Fitting an antibody Fv to an archaeal gamma-glutamylcyclotransferase

The chemical problem at this site was a mixed surface, with acidic side chains lying among tyrosines and aliphatic groups. Burying a carboxylate is costly unless a polar partner takes over from water, while nonpolar surface calls for a close fit. The target was gamma-glutamylcyclotransferase from a Thermoprotei archaeon. All structures and binding outcomes here were computed, not measured.

Target sequence: MMELLFVYGSLKRGCSGHRVLLEARAKFICNARTTEKFDVEVLGGYPAAVPSSCGVQLEGELYEVEDLSIVDYYEDVPELYERVMVEVVCRDGRRFRAWMYVAKRT

Starting Fv: VH: EVQLVESGGGVVQPGGSLRLSCVASGFTSNDLGTNWVRQAPGKGLEWVAFVKVFRNRKYYAESVRGRFTISRDDSKNTVFLQMDSLRPEDTAIYYCAKPIYSRVNSRNVFFIDHWGQGTLVTVSS VL: QSALTQPASVSGSPGQSITISCTGTTSGDIGSKSISWYQQHPGKAPKAIIFDNSERPSGISNRFSGSKFGNTASLTISGLQAEDEADYYCAALGPRKRTLFGGGTKVTVL

Structure prediction before any mutation:
């Protein structure tokens, strides 16, 4: 079953973690933005989104992924990050419900 | 072709320290990280620590937390286990071991595939 | 105490089949987990012989087979040979990247 994944940090093209999406055989769909707002905090030296009404809509990339287990492994789900379902809007106006990794609050 | 070689074992008194090394060769890609697994004489396998390549995150068994430190040197394809405050129960053969993932029916499965031959650590008075 | 329980020993005669069980304890449910099996001869490193409950790595004889039903995984060695005398461990990937090992089973060929 194919899943949609929105990435906003190191997993983006040209960033240090993008190889994880290549290993997951992710297919690029569009450049996108979240409709919901987030702050970005540093978690272990890496950016992590936190829901925040005072934050911003995040710019990033939308991918189709057959199996998220590789990405979950690399993101340390559920100990460090969790996946949440968010709405994103492609630059072409299409709307999708997609997974996004957010910091797990303790 | 794929080889893991441990070194740094020896005899040490309780309270002492040792640093183990694991040198990897023959790997081409998809390095997930490196485990240390130990085996006390006549006993079973016990997971000790893991360092993940992505983000260099480190994980420890509770029995060694605060005493052992795992680290990586990417430039030398080497993983270290610094063992401090050693106890007699730490006596064991220490293996480094690497996981892989394999695709099975549209899902990925993670398991340890490669093991070194081990290095002996003896902690005795 | 191990999260995975194995019998301490199993024995058989040459040519027979034996089965080694691996059962999750209250601290380790394996019903949804991928189980691997390792063979270890004396003085040697462990070697993976089964992964994902029943898959064999390249080079592993089809005399080794694995299965899982509910909370119990099984390793079966058919056509038992003297070289099969070794220790066998089941394992699973647990939380926080910890590998959970069974206590091990000594196989003796009579």
């Amino acid at each position: 079953m194919m899943e949609l994944l929105f990435v906003y940090g190191s997993l983006k093209r040209g960033c240090s973690g993008h190889r994880v999406l290549l290993e997951a055989r992710a297919k690029f769909i569009c450049n996108a933005r979240t409709t919901e707002k987030f702050d970005v905090e540093v978690l272990g030296g890496y950016p992590a989104a936190v829901p925040s009404s005072c934050g911003v809509q995040l710019e990033g990339e939308l991918y189709e992924v057959e199996d998220l287990s590789i990405v979950d492994y690399y993101e340390d789900v559920p100990e460090l990050y969790e996946r949440v379902m968010v709405e994103v809007v492609c630059r072409d106006g299409r709307r999708f419900r997609a997974w996004m990794y957010v910091a797990k609050r303790t | 072709e794929v080889q893991l070689v441990e070194s740094g074992g020896g005899v040490v008194q309780p309270g002492g320290s040792l640093r183990l090394s694991c040198v990897a060769s023959g790997f081409t890609s998809n390095d997930l990280g490196t485990n240390w697994v130990r085996q006390a004489p006549g006993k079973g396998l016990e997971w000790v620590a893991f360092v993940k390549v992505f983000r260099n995150r480190k994980y420890y068994a509770e029995s060694v937390r605060g005493r052992f430190t795992i680290s990586r040197d990417d430039s030398k394809n080497t993983v270290f286990l610094q063992m401090d405050s050693l106890r007699p129960e730490d006596t064991a053969i220490y293996y480094c071991a690497k996981p892989i993932y394999s695709r099975v029916n549209s899902r990925n499965v993670f398991f340890i595939d490669h093991w070194g031959q081990g290095t002996l650590v003896t902690v005795s008075s | 105490q191990s999260a995975l329980t194995q019998p301490a020993s199993v024995s058989g005669s040459p040519g027979q089949s034996i089965t080694i069980s691996c059962t999750g304890t209250t601290s380790g449910d394996i019903g949804s987990k991928s189980i691997s099996w390792y063979q270890q001869h004396p003085g040697k490193a462990p070697k993976a012989i089964i992964f994902d409950n029943s898959e064999r790595p390249s080079g592993i004889s089809n005399r080794f087979s694995g299965s899982k039903f509910g909370n119990t995984a099984s390793l079966t060695i058919s056509g038992l040979q003297a070289e099969d005398e070794a220790d066998y461990y089941c394992a699973a990937l647990g939380p926080r990247k910890r590998t959970l090992f069974g206590g091990g089973t000594k196989v003796t060929v009579l």

Numbering is sequential along each chain and follows no antibody scheme. Binder residues carry VH or VL, and unprefixed residues belong to the target. Each variant was compared with the parent sequence, meaning the best design up to that point.

In the starting model, VH Lys52, VH Arg57 and VL Lys97 formed salt bridges with Asp76, and VH Arg55 paired with Glu75. VH Phe54 lay against Val20 and Tyr74, while VH Phe110 covered the helical residues Ser69, Ile70 and Tyr73.

The first replacement, VL K97A in CDR-L3, impaired predicted binding. The lysine had paired with Asp76, rested against Tyr73 and hydrogen-bonded to that tyrosine's backbone. Alanine has neither the charge nor the reach for this, which probably explains the loss, although the variant could not be placed reliably on the target.

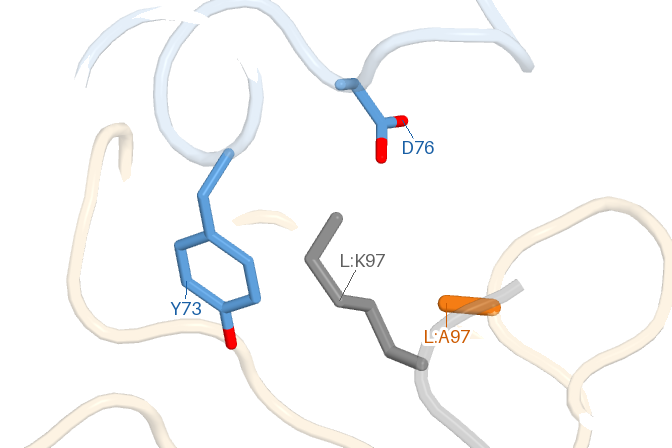
VL K97A beside Tyr73 and Asp76, with the old side chain gray, the new one orange and target residues blue. The close-ups each come from a single predicted structure, whose polar contacts are dashed; the description keeps to bonds found in a majority of the models.

The predicted effect of VH F110Y in CDR-H3 was a large reduction in target engagement. Phenylalanine had fitted against Ser69, Ile70 and Tyr73, and the tyrosine variant gave no trustworthy pose. Since the only addition was a hydroxyl, I suspect that group lacked either room or a hydrogen-bonding partner.

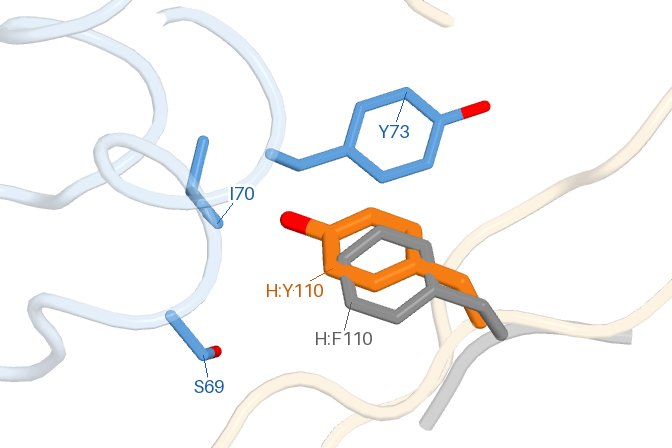
VH F110Y with Ser69, Ile70 and Tyr73 of the target.

I'd call VH R55L in CDR-H2 a loser for predicted binding. Besides its salt bridge with Glu75, the arginine had hydrogen-bonded to Ser10 and leaned on Tyr46. The new arrangement was too uncertain to read, but leucine cannot supply either polar interaction, a plausible reason for the decline.

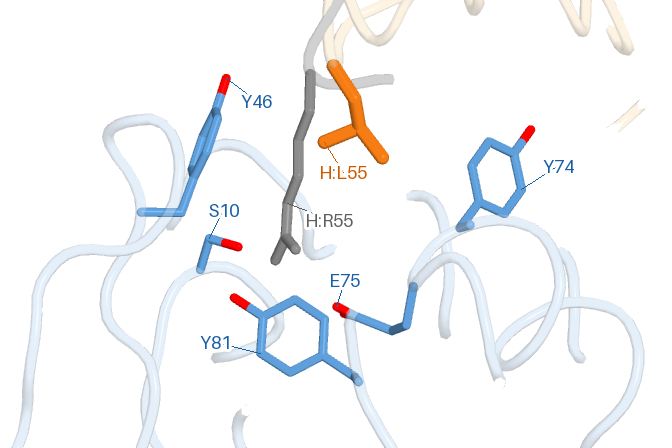
VH R55L laid onto the earlier design's pose, near Ser10, Tyr46, Tyr74, Glu75 and Tyr81.

For VH F110W, expected binding was far lower. The phenyl ring that had covered Ser69, Ile70 and Tyr73 became a bulkier indole, and no dependable complex emerged. Together with the tyrosine result, this suggested that aromatic character was not enough and that the helix left little space for anything larger.

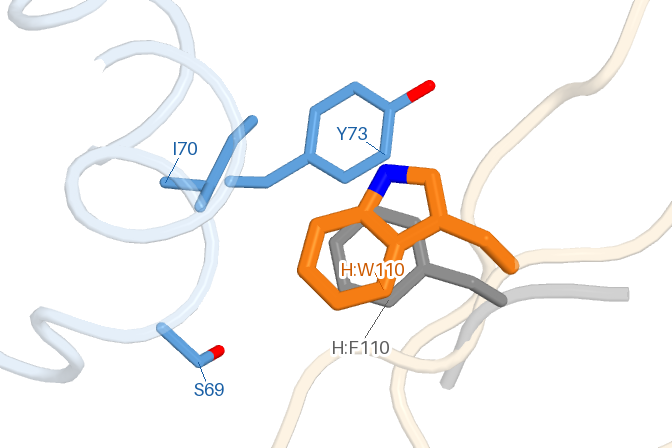
VH F110W next to Ser69, Ile70 and Tyr73.

With VH F54A in CDR-H2, the target was predicted to be engaged worse than by the parent sequence. The ring had touched Gly17, Val20 and Tyr74, spanning separate stretches of the target chain. A methyl group would presumably leave much of that patch uncovered, though the variant's pose was too doubtful to confirm it.

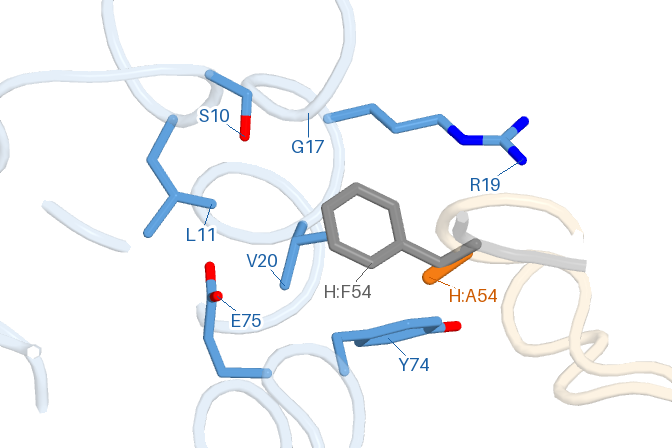
VH F54A and the target patch including Gly17, Val20 and Tyr74.

Changing CDR-H2 by VH R57A also impaired computed binding. Arginine had offered a charge to Asp76 and a long flank to Leu80. The alanine variant had no reliable placement, so I can only infer that removing these interactions was responsible.

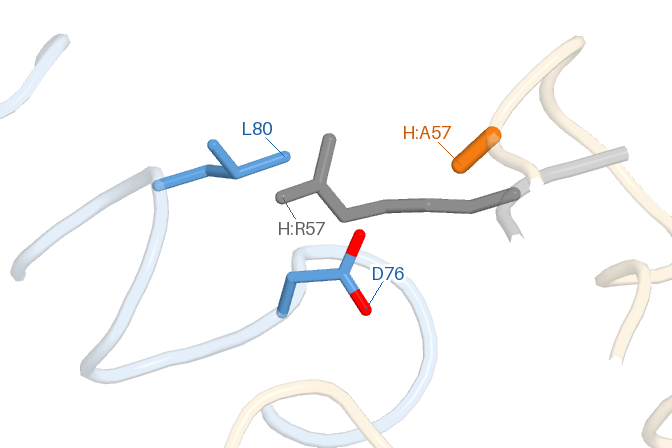
VH R57A alongside Asp76 and Leu80.

The effect of VL K97R was reduced engagement in the prediction, despite the conserved charge. Lysine had reached both Asp76 and the Tyr73 backbone, whereas the arginine variant yielded no convincing pose. With alanine also unfavorable, the position seemed to depend on lysine's particular length and compact ammonium group.

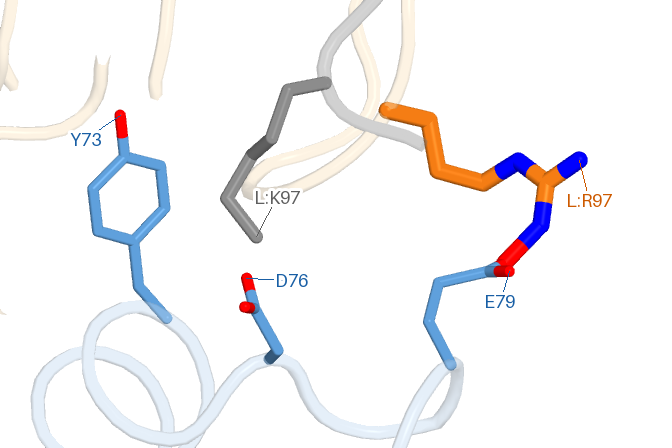
VL K97R near Tyr73, Asp76 and Glu79.

I'd count VH F50L in CDR-H2 as a winner for modelled binding, and it entered the parent sequence. Phenylalanine had only grazed Tyr73, and leucine made no persistent target contact, so direct contacts did not explain the gain. Elsewhere, VH Lys52 settled against Tyr73 and moved its hydrogen bond from the backbone of Tyr74 to that of Tyr73, while the VH Leu32 backbone also bonded to Tyr73. VH Arg55 lost its bond to Ser10, and VL Lys97 its packing against Tyr73. The smaller side chain may have let its neighbors rearrange around that tyrosine.

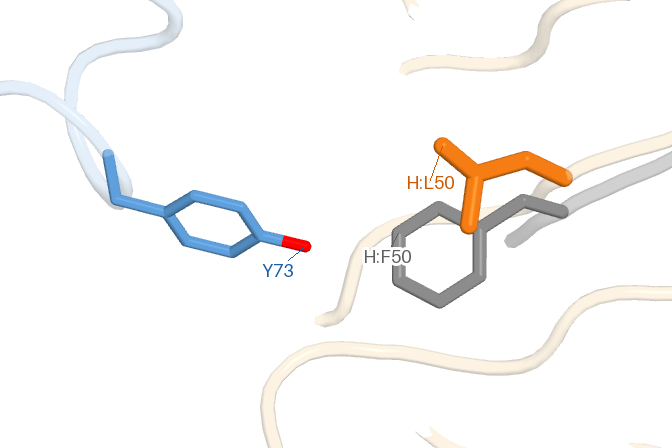
VH F50L and the target's Tyr73.

For VH P99L in CDR-H3, predicted binding was far higher, and this replacement was kept too. Proline had scarcely reached Tyr73, whereas leucine packed against it. VH Arg55 gained a hydrogen bond to the Tyr74 backbone but left Leu80, and VH Asn108 gained a bond from its backbone to Ser69 but left Ile70. Better nonpolar coverage of Tyr73 was the likeliest contribution, though lifting proline's backbone restriction may also have helped the loop settle.

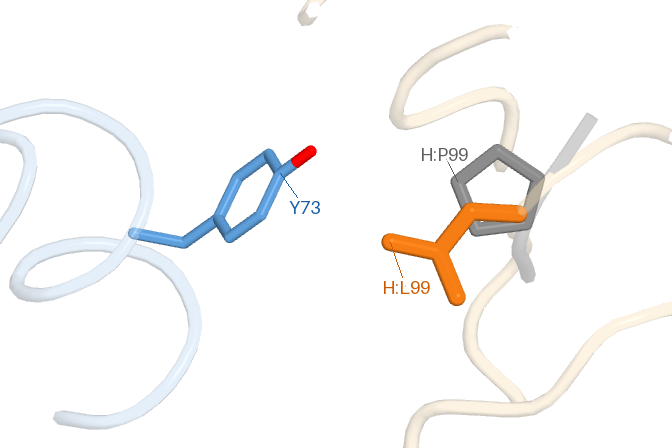
VH P99L shown with Tyr73.

With VH R57K in place, the model had the target engaged less well than by the new parent sequence. Lysine retained the salt bridge and packing at Asp76 but lost the contact with Leu80. Considering the alanine variant as well, I inferred that arginine was useful for reaching both the acid and the hydrophobic residue.

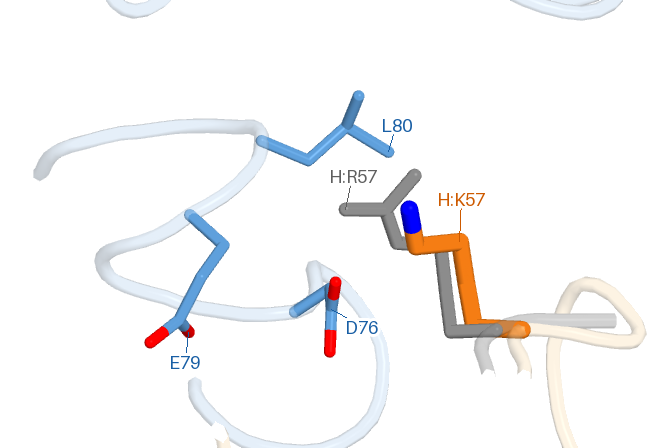
VH R57K with Asp76, Glu79 and Leu80.

The binder was next changed by VH R55F, and a severe impairment of predicted binding followed. In this parent sequence, arginine lay against Tyr46, Tyr74, Glu75 and Tyr81, bonded to the Tyr74 backbone and formed a salt bridge with Glu75. Phenylalanine kept only the packing with Tyr46 and Tyr74. Other CDR-H2 residues lost packing at Asp76 and Glu79, and new contacts from CDR-H3 to Ile70 and CDR-L3 to Glu79 did not compensate. As with leucine, a hydrophobic group apparently could not stand in for the guanidinium.

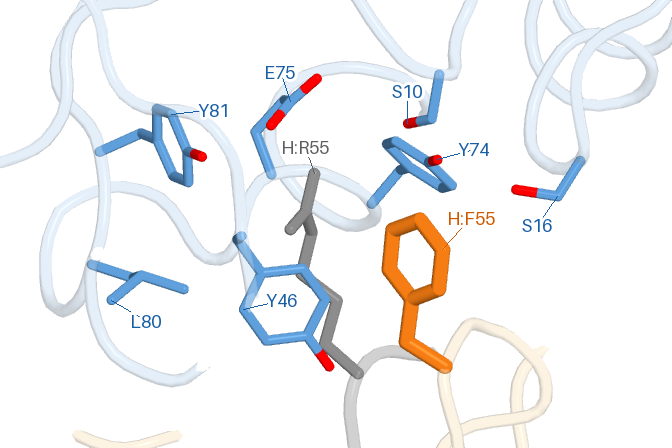
VH R55F among target residues including Tyr46, Tyr74, Glu75 and Tyr81.

The computed effect of VH N108L in CDR-H3 was improved engagement, so it was carried forward. Leucine gave up asparagine's side-chain hydrogen bond to Asp67, kept the backbone bonds to Asp67 and Ser69, and added packing against Ile70. Meanwhile VH Arg55 bonded to Tyr81, VH Tyr101 packed against Glu23, and VH Arg103 exchanged its Glu66 salt bridge for a bond to the Glu23 backbone. Covering Ile70 may have been worth more than a polar contact that water could replace, although those other shifts could have contributed.

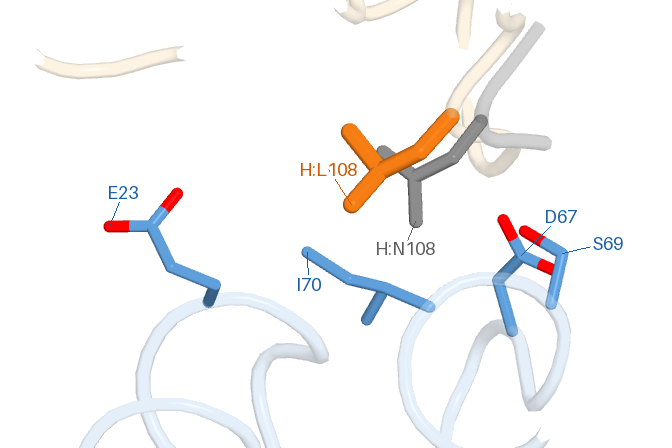
VH N108L beside Glu23, Asp67, Ser69 and Ile70.

I'd put VH F110I down as a loser for expected binding. Isoleucine still touched Tyr73 but no longer reached Ser69 or Ile70. VH Phe54 also lost contact with Tyr73, while VH Leu32 picked up Ile70 and VH Arg55 picked up Leu80. Taken with the earlier variants, this suggested that phenylalanine was broad enough to span the patch without crowding it.

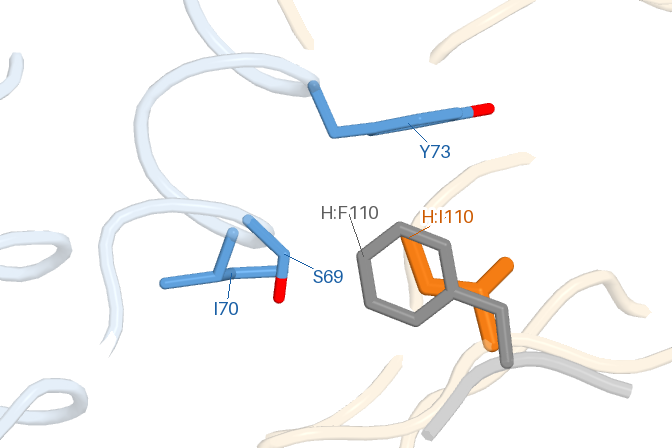
VH F110I facing Ser69, Ile70 and Tyr73.

For VH L108K, modelled binding was lower. Lysine kept the Ile70 packing and the backbone bond to Asp67, but the bond to Ser69 disappeared. It gained a hydrogen bond to the Glu23 backbone while VH Arg103 lost its own, so the new interaction may simply have displaced an existing one. Placing a charge beside Ile70 may have cost something too.

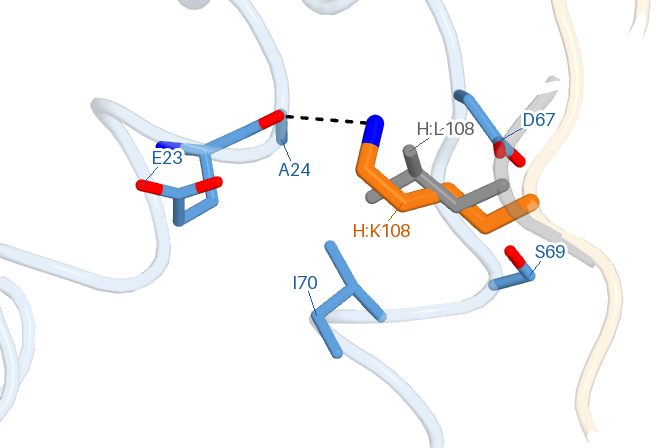
VH L108K with Glu23, Ala24, Asp67, Ser69 and Ile70.

With VH F54Y in place, the target was predicted to be engaged about as well as by the parent sequence, which stayed unchanged. Both rings contacted Val20, Tyr73 and Tyr74, and the hydroxyl added no hydrogen bond to the target. Given the loss with alanine, the ring's bulk appeared to be what mattered.

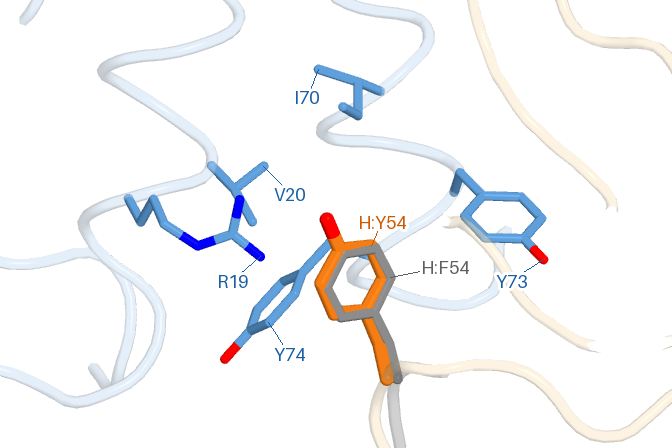
VH F54Y near Val20, Tyr73 and Tyr74.

Changing the binder by VH L108G impaired predicted binding. Glycine retained the backbone bond to Asp67 but lost the Ser69 bond and the Ile70 packing, and VH Tyr101 lost its hydrogen bond to Glu23. Removing the side chain probably uncovered Ile70 and loosened the loop. Both glycine and lysine forfeited the Ser69 bond, hinting that backbone position mattered alongside packing.

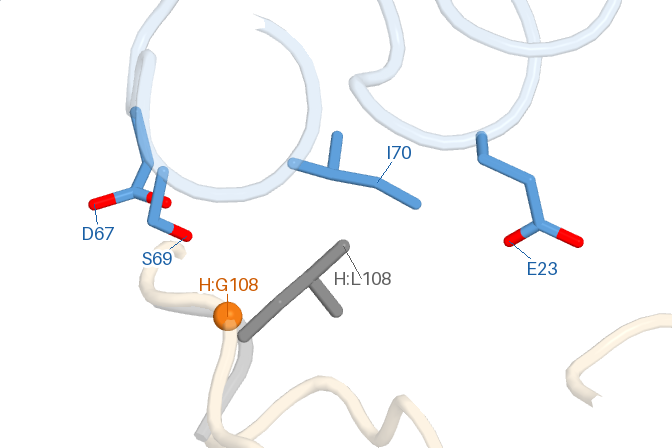
VH L108G next to Glu23, Asp67, Ser69 and Ile70.

The best design overall was VH F50L + P99L + N108L with VL unchanged. It had a confidently modelled interface and was predicted to bind far better than the starting Fv.

Final Fv: VH: EVQLVESGGGVVQPGGSLRLSCVASGFTSNDLGTNWVRQAPGKGLEWVALVKVFRNRKYYAESVRGRFTISRDDSKNTVFLQMDSLRPEDTAIYYCAKLIYSRVNSRLVFFIDHWGQGTLVTVSS VL: QSALTQPASVSGSPGQSITISCTGTTSGDIGSKSISWYQQHPGKAPKAIIFDNSERPSGISNRFSGSKFGNTASLTISGLQAEDEADYYCAALGPRKRTLFGGGTKVTVL

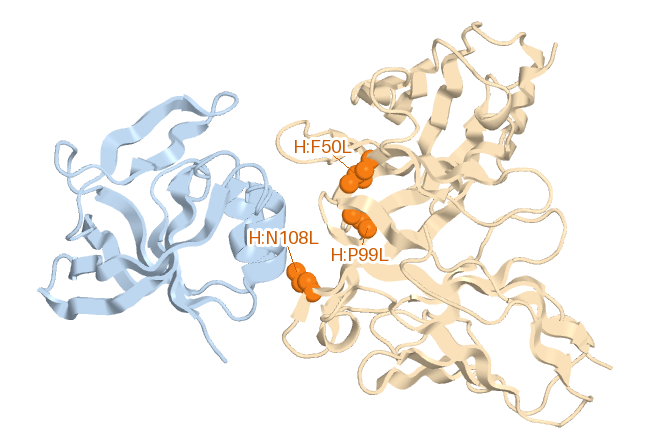
The whole final complex, with the target pale blue, the binder pale orange and side chains that differ from the start as orange spheres.

On the acidic part of this target, the predictions favored specific cations: arginine at VH 55 for Glu75 and the surrounding tyrosines, arginine at VH 57 for Asp76 and Leu80, and lysine at VL 97, which finished paired with Asp76 and Glu79. VH Lys52 and VH Tyr59 also contacted Asp76, but neither was varied.

On the nonpolar part, they favored phenylalanine at VH 110, phenylalanine or tyrosine at VH 54, and leucines at VH 99 and VH 108 to cover Tyr73 and Ile70. Leucine was also preferred at VH 50, apparently for indirect reasons. The predictions argued against removing the tested charges, treating lysine and arginine as interchangeable, enlarging or shrinking VH Phe110, stripping the ring from VH 54, or putting lysine or glycine at VH 108.